Nanobody design against a DUF2442 domain-containing protein

The target is a DUF2442 domain-containing protein, and the sequence used here may be just one domain of it.

Target sequence: MAAPRLKITALRAAIPFKLSVSFSDGTHGVFNAAPMLAERGEGTEPLRDRGYFAKVELVNGRPIWPNYFDISPQWLQEEMERRGELERPKPPRRSLGSA

The site takes in helix residues M36, E39, T44 and W75, strand residues E57, V59, R62 and I64, and loop residues E42, G43, N60 and P66 through S72. All structures and shifts in binding described here come from computation, and none has been checked by experiment.

The binder is a 122-residue nanobody that starts from this sequence: QVQLQESGGGSVQPGGSLTLSCAASGYTGSSYIMGWFRQAPGKENEGVAAIFLDDGSTTYADSVKGRFTISRDNAKDTVYLRMNSLKPEDTAIYYCASLRSGYPSRGYKRYWGQGTQVTVSS

Computed backbone of the complex, before any changes:
Amino acid sequence: MAAPRLKITALRAAIPFKLSVSFSDGTHGVFNAAPMLAERGEGTEPLRDRGYFAKVELVNGRPIWPNYFDISPQWLQEEMERRGELERPKPPRRSLGSA
Amino acid sequence: QVQLQESGGGSVQPGGSLTLSCAASGYTGSSYIMGWFRQAPGKENEGVAAIFLDDGSTTYADSVKGRFTISRDNAKDTVYLRMNSLKPEDTAIYYCASLRSGYPSRGYKRYWGQGTQVTVSS
Repeated sequence: MAAPRLKITALRAAIPFKLSVSFSDGTHGVFNAAPMLAERGEGTEPLRDRGYFAKVELVNGRPIWPNYFDISPQWLQEEMERRGELERPKPPRRSLGSA
Repeated sequence: QVQLQESGGGSVQPGGSLTLSCAASGYTGSSYIMGWFRQAPGKENEGVAAIFLDDGSTTYADSVKGRFTISRDNAKDTVYLRMNSLKPEDTAIYYCASLRSGYPSRGYKRYWGQGTQVTVSS
């Protein structure tokens, strides 16, 4: 199935290098960015400063930092699922015997 | 290779306006973002404004929100930075940048222009 375009709907940086993330499909969780930041590169180096990491913003459903490093929402959700960092929305509770 | 040419810098008094432009040439097909960075004497390079080439979304540094506007010429590989209500703190060398980004699929690669000086003083 081709999924609708996935967007991040809420985003917050958390200590030490984590992102609290909610997605447009109702999933959410906390992404541990430390492995991504361990990669050597021009884009990730400034993010290793806690103050700089906290400057992440949400632009049209994408996380972006002041140096314009950004993360694919699709990759982020898939990675969070692989790592067990993703929670799915709880189905509405249904009462037995009243249907 | 991507070549970037800035223009429009100069000296203005506080409260004045300038418009910078950046013409891109060469291979630009892998660019995802075009934007502006600035570096003041003794300070780190900071992002000012950027536009996403896929959907036209824009983002601004907090220090320039409401005063600066980034835009793109639809027919050309040219971006503009309209700077209004300029302050002495905006004094810097402004660099056009073309970026490939979108971790992990695009990687991160940034191309720079030569810079254009903006000076805001009485």

Numbering runs sequentially along each chain, without an antibody scheme. At the start, CDR2 faces the target's V59, N60 and R62, framework residues meet its N67 and Y68, and CDR3 reaches from its D70 to its helices. Every change is made in the binder, on the running best, which begins as the starting design.

The first variant changes I to E at position 33 in CDR1 and A to G at position 50 in CDR2. I33 grazes the target's I64 and Y68, and A50 rests on Y68. Next to the running best, this variant is predicted to bind far worse. It has no reliable pose. Adding charge beside hydrophobic residues and removing a packing methyl group could each be responsible.

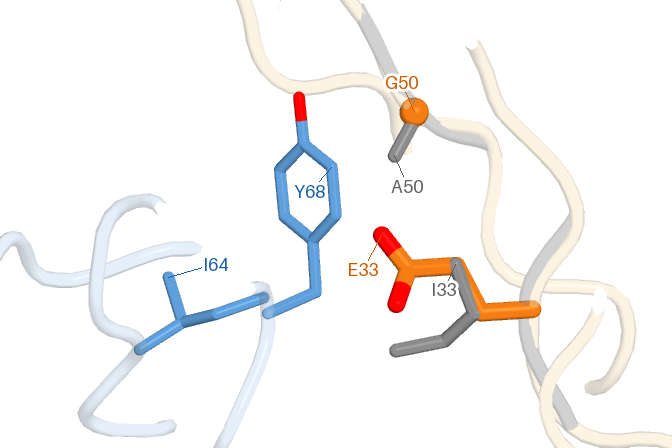
I to E at 33 and A to G at 50, laid onto the earlier pose near I64 and Y68, with old side chains gray, new ones orange and target residues blue. Each close-up shows one of several predicted models, with close polar atoms joined by dashes; a bond that most other predictions lack is treated as absent in the text.

Next is R to D at position 110 in CDR3, where the arginine packs and forms a salt bridge with the target's E42. Predicted affinity decreases. D110 puts a negative charge beside E42, and the binder's Y108 loses its contacts with the target's E42, G43 and N67. Repulsion probably unsettles this end of the loop.

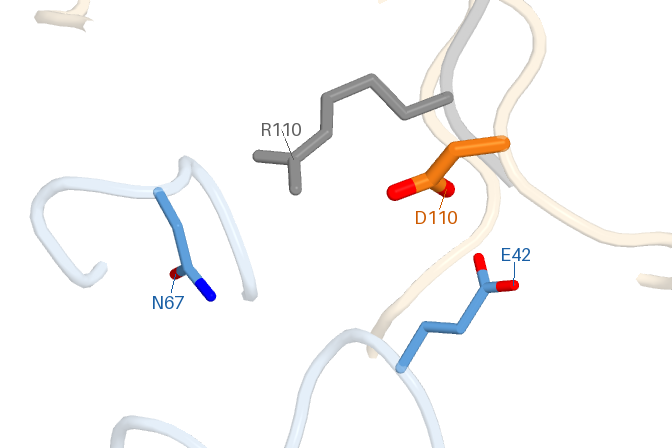
R to D at 110, with the target's E42 and N67.

Y to W at position 32 comes with F to T at position 52. Y32 in CDR1 packs and hydrogen-bonds with the target's R62, while F52 in CDR2 covers its V59, R62 and I64. The pair is expected to weaken binding greatly. No dependable placement emerges. Threonine is probably too small to cover that patch, though the bulkier tryptophan may also contribute.

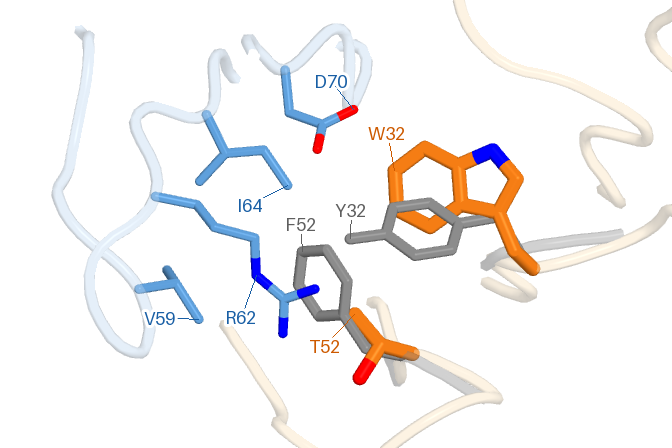
F to T at 52 and Y to W at 32, laid onto the earlier pose, with the target's V59, R62, I64 and D70.

In CDR3, S to I at position 101 is paired with Y to F at position 108. S101 hydrogen-bonds to the target's Y68 backbone and D70. Y108 lies against its E42, G43 and F69 and bonds to its N67 backbone. Against the target, the pair makes for a far worse predicted binder. The pose is uncertain. Isoleucine may be a bulky, nonpolar misfit beside D70, but this variant cannot separate the changes.

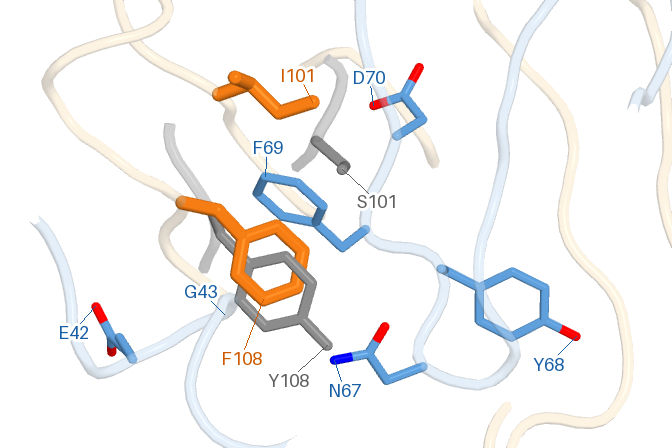
Y to F at 108 and S to I at 101, with the target's E42, G43 and N67 through D70.

Another variant changes Y to V at position 32, on the target's R62, and L to Q at position 99 in CDR3, which packs on the target's Y68. It is predicted to bind better and becomes the running best. V32 makes no lasting contact, while Q99 hydrogen-bonds to the Y68 backbone. The binder's S57 now bonds to R62, its F52 reaches the target's D70, and its R110 replaces Y108 at the target's N67 backbone. The new polar contacts may explain the gain, though neither change is tested alone.

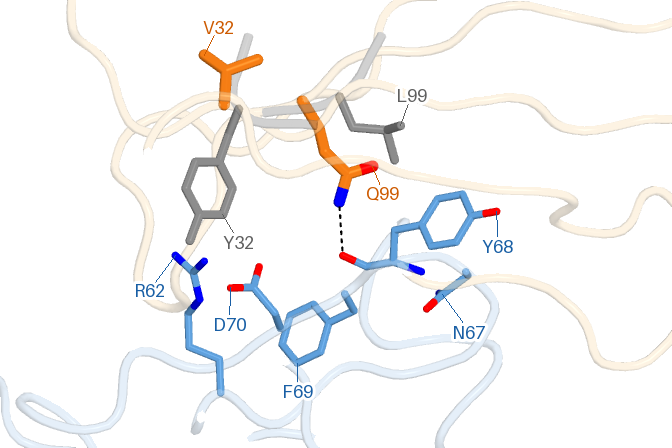
L to Q at 99 and Y to V at 32, with the target's R62 and N67 through D70.

T to D at position 59 replaces a CDR2 residue that sits against the target's Y68. Computed affinity falls sharply. D59 packs on the target's V59 but lies close to its E57, so repulsion is the likely cause. The binder's S57 swaps the target's R62 for N60, and its D55 gains a salt bridge to the target's R5.

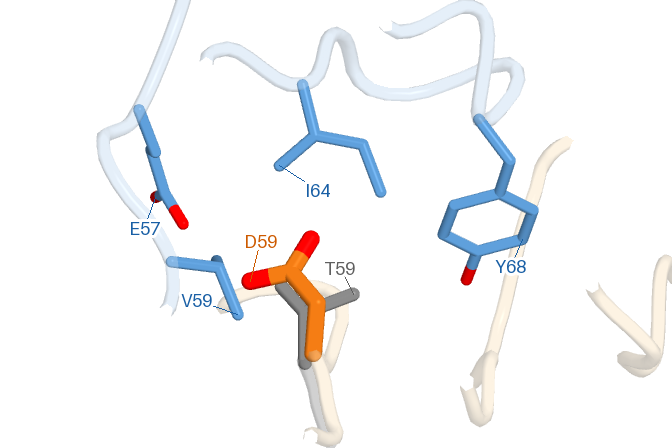
T to D at 59, with the target's E57, V59, I64 and Y68.

D to S at position 54 in CDR2 accompanies Q to H at position 99. D54 forms a salt bridge with the target's R62, and Q99 bonds to its Y68 backbone. The pair leaves predicted binding about as it is, so the running best stays. S54 has no stable contact, while H99 keeps the backbone bond and adds packing on Y68. A loss and a gain may cancel, or both may be minor.

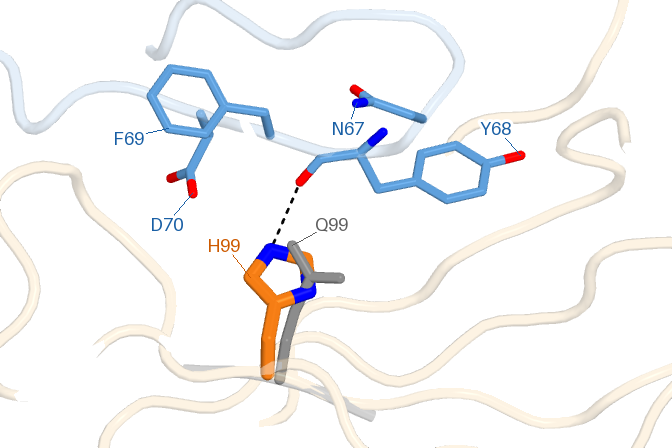
Q to H at 99, with the target's N67, Y68, F69 and D70.

I to N at position 33 alters a side chain that now packs on the target's Y68. This makes for a worse binder in the prediction. N33 hydrogen-bonds to the Y68 backbone, but the binder's F52 leaves the target's V59 and its S57 leaves the target's R62. The new bond apparently does not repay the lost hydrophobic packing.

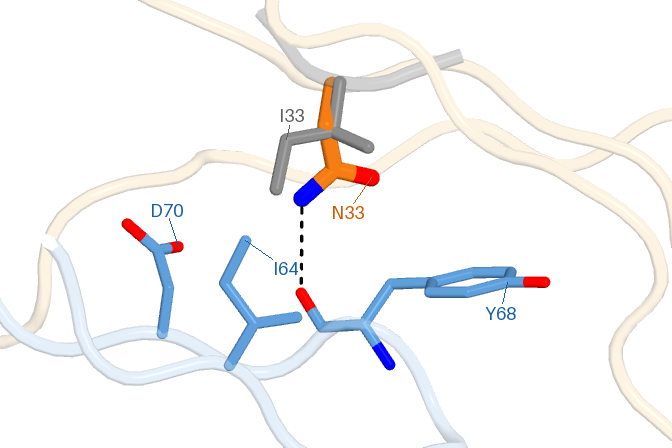
I to N at 33, with the target's I64, Y68 and D70.

S to L at position 57 in CDR2 is combined with Y to I at position 103 in CDR3. S57 bonds to the target's R62. Y103 packs on its M36, F69, I71 and W75, hydrogen-bonds to E39, and makes backbone bonds with D70 and S72. Next to the running best, the variant is modelled as binding far worse. L57 rests on the target's V59 and N60, and I103 retains only W75. The binder's D55 also loses N60 and its F52 loses V59, so disruption of CDR2 may be part of the cost.

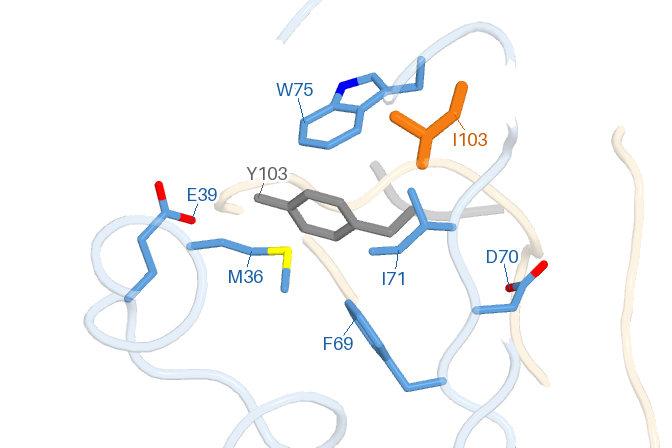
Y to I at 103, with the target's M36, E39, F69, D70, I71 and W75.

M to V at position 34 in CDR1 comes with Y to S at position 103. M34 has no regular target contact, and Y103 has those just described. Predicted affinity increases, and this becomes the running best. Neither new residue holds a contact, but the binder's P104 settles onto the target's M36 and F69, and its T59 onto the target's V59. P104 makes the same move in the preceding variant, so the contacts do not fully explain the gain. The tyrosine is evidently dispensable in this setting.

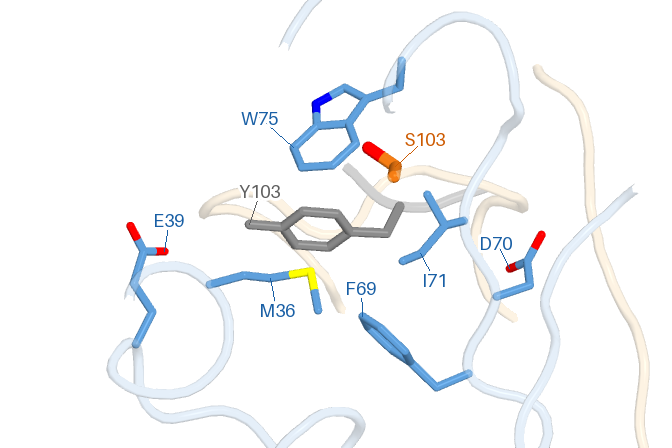
Y to S at 103, with the target's M36, E39, F69, D70, I71 and W75.

D to Y at position 55 in CDR2 is tried with G to L at position 102 in CDR3. D55 hydrogen-bonds to the target's N60 and forms a salt bridge with R62, while the G102 backbone bonds to the target's D70. Together they weaken predicted binding greatly. Y55 turns to the target's R5, and L102 has no settled contact. Losing the charge pair and crowding a glycine position are both plausible causes.

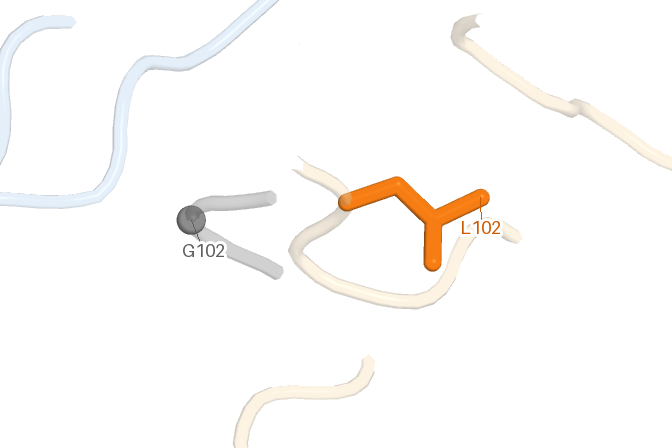
G to L at 102, with the old binder laid onto the new pose and no target residue close enough to draw.

S to V at position 57 joins R to K at position 110. S57 bonds to the target's R62, and R110 packs on its E42 and bonds to its N67 backbone. The expected result is a worse binder. K110 keeps the arginine's contacts, whereas V57 packs on the target's N60 and the binder's D54 loses its salt bridge to R62. That points tentatively to the missing serine hydroxyl.

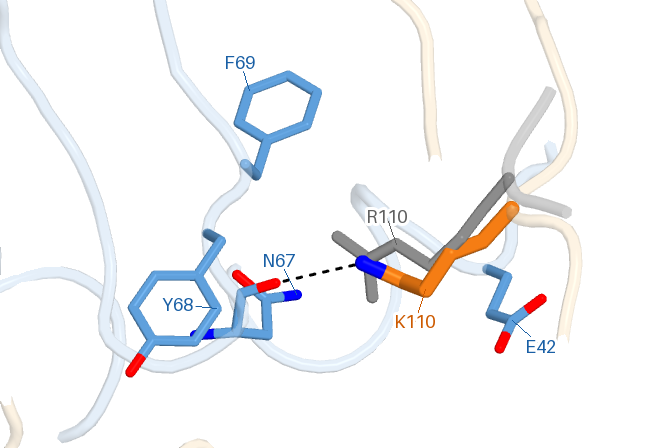
R to K at 110, with the target's E42, N67, Y68 and F69.

F to Q at position 52 goes with D to Q at position 55. F52 covers the target's V59, R62, I64 and D70, and D55 holds its N60 and R62. This variant is predicted to bind far worse than the running best. Q52 only brushes R62, Q55 keeps just N60, and the binder's D54 and S57 both let go of R62. Removing ring and charge together seems to dismantle this cluster.

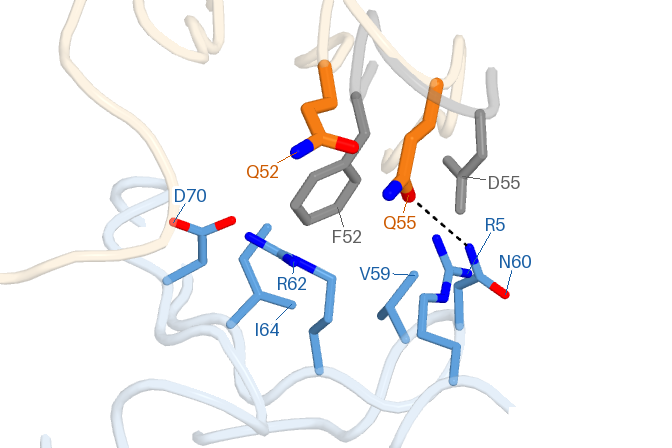
F to Q at 52 and D to Q at 55, with the target's R5, V59, N60, R62, I64 and D70.

In CDR3, S to G at position 105 is paired with R to D at position 110. S105 lightly touches the target's E39, and R110 meets its E42 and N67. Modelled affinity drops steeply. Neither replacement keeps a contact, and the binder's W112 loses a hydrogen bond to E42. An acid again seems unsuited to this acidic neighborhood, and glycine may loosen the loop further.

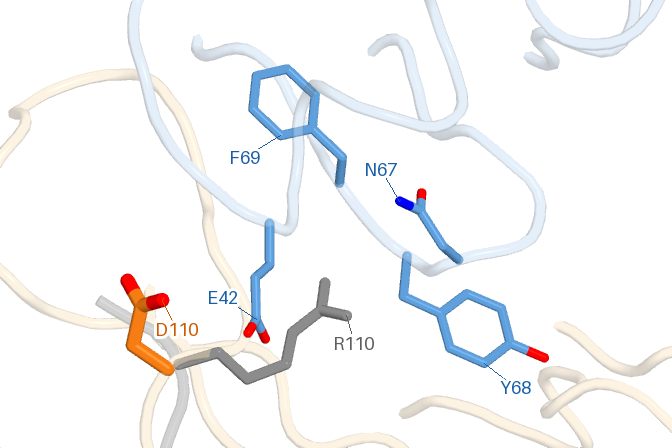
R to D at 110, with the target's E42, N67, Y68 and F69.

F to M at position 52 replaces the ring over the target's V59, R62, I64 and D70. The change is predicted to weaken binding. M52 packs only on R62, which loses its links to the binder's D55 and S57. Hydrophobicity alone appears insufficient, and the flat ring may help position R62 for its partners.

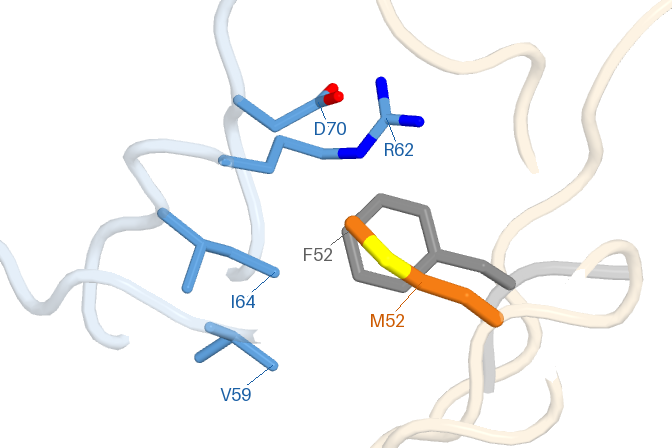
F to M at 52, with the target's V59, R62, I64 and D70.

D to S at position 55 is combined with S to N at position 101. D55 engages the target's N60 and R62, and S101 bonds to its D70. Against the target, this makes for a far worse computed binder. S55 scarcely reaches N60, and N101 lies against R62, which loses the binder's D54 and S57. Either change could be disturbing the polar network around R62.

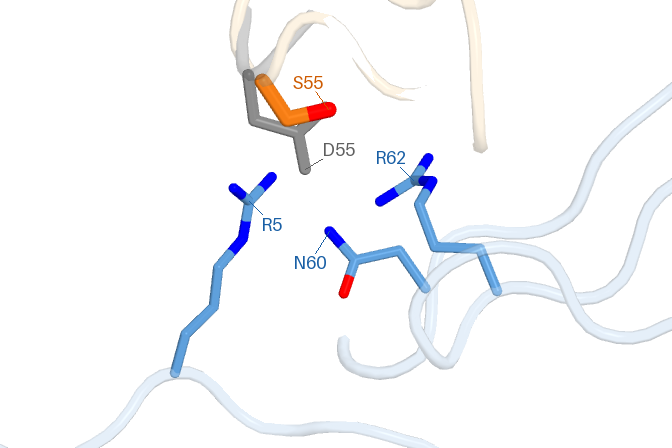
D to S at 55, with the target's R5, N60 and R62.

Y to F at position 108 is now made alone, on a ring that packs against the target's E42, G43 and F69. The variant is predicted to bind better and becomes the running best. F108 keeps the same packing, and the binder's R110 stops packing on E42, so the contacts do not explain the gain. The hydroxyl, no longer bonded to the target's N67, may have been costly to bury. This also casts suspicion on isoleucine at 101 in the earlier pairing, although the background differs.

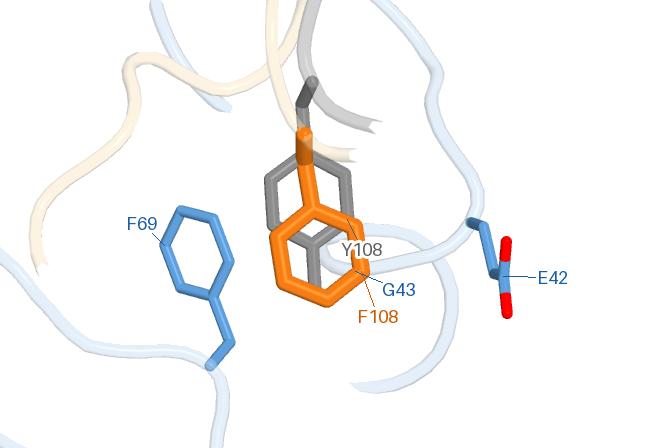
Y to F at 108, with the target's E42, G43 and F69.

A to R at position 50 replaces the methyl group resting on the target's Y68. Expected affinity decreases greatly. The binder cannot be placed with any certainty, probably because a long, charged side chain does not fit this tight space.

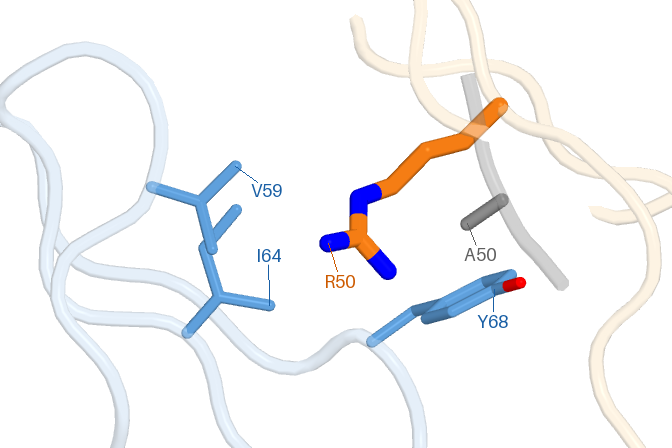
A to R at 50, with the target's V59, I64 and Y68.

F to G at position 108 removes the ring from the target's E42, G43 and F69. Predicted binding weakens. The binder's G107 and G108 form backbone bonds with G43, and its R106 backbone bonds to the target's E39, but these seem not to make up for the aromatic packing.

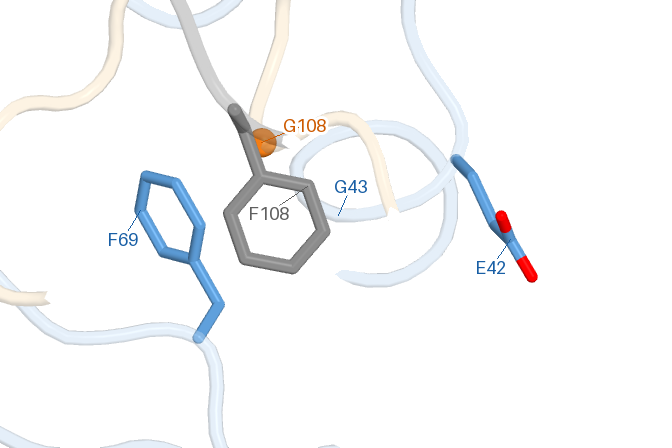
F to G at 108, with the target's E42, G43 and F69.

The overall best carries Y to V at 32, M to V at 34, L to Q at 99, Y to S at 103 and Y to F at 108. It is predicted to bind far better than the starting design, with a confidently modelled interface.

Final sequence: QVQLQESGGGSVQPGGSLTLSCAASGYTGSSVIVGWFRQAPGKENEGVAAIFLDDGSTTYADSVKGRFTISRDNAKDTVYLRMNSLKPEDTAIYYCASQRSGSPSRGFKRYWGQGTQVTVSS

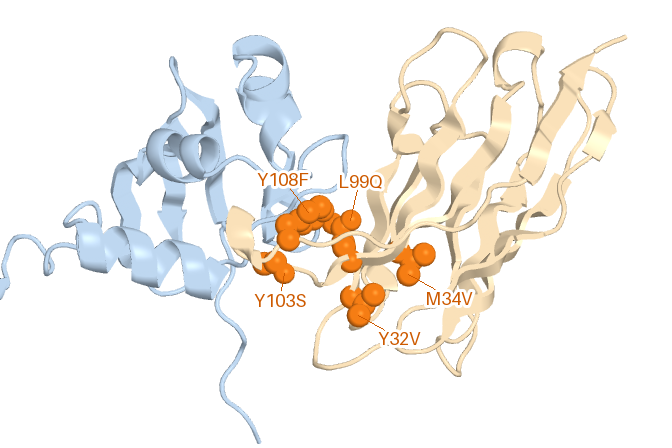
The whole final complex, with the target pale blue, the binder pale orange and side chains that differ from the start as orange spheres.

The predictions favor phenylalanine at binder position 52 over the target's V59, R62 and I64, with D55 and S57 holding R62. D54 joins them but may be replaceable. Around the target's Y68, they favor a small alanine at 50, hydrophobic isoleucine at 33, uncharged threonine at 59 and a hydrogen-bonding glutamine or histidine at 99, alongside the untested framework contacts at 37, 48 and 49.

In CDR3, they favor small S101 and G102 at the target's D70, P104 on its W75, phenylalanine at 108 against its F69, and a basic residue at 110. Serine suffices at 103. They disfavor acids facing the target's E42 or E57, bulk at 50, and removal of the rings at 52 or 108. The preferences at 55, 57, 99 and 101 through 103 are less certain because they rest on paired changes.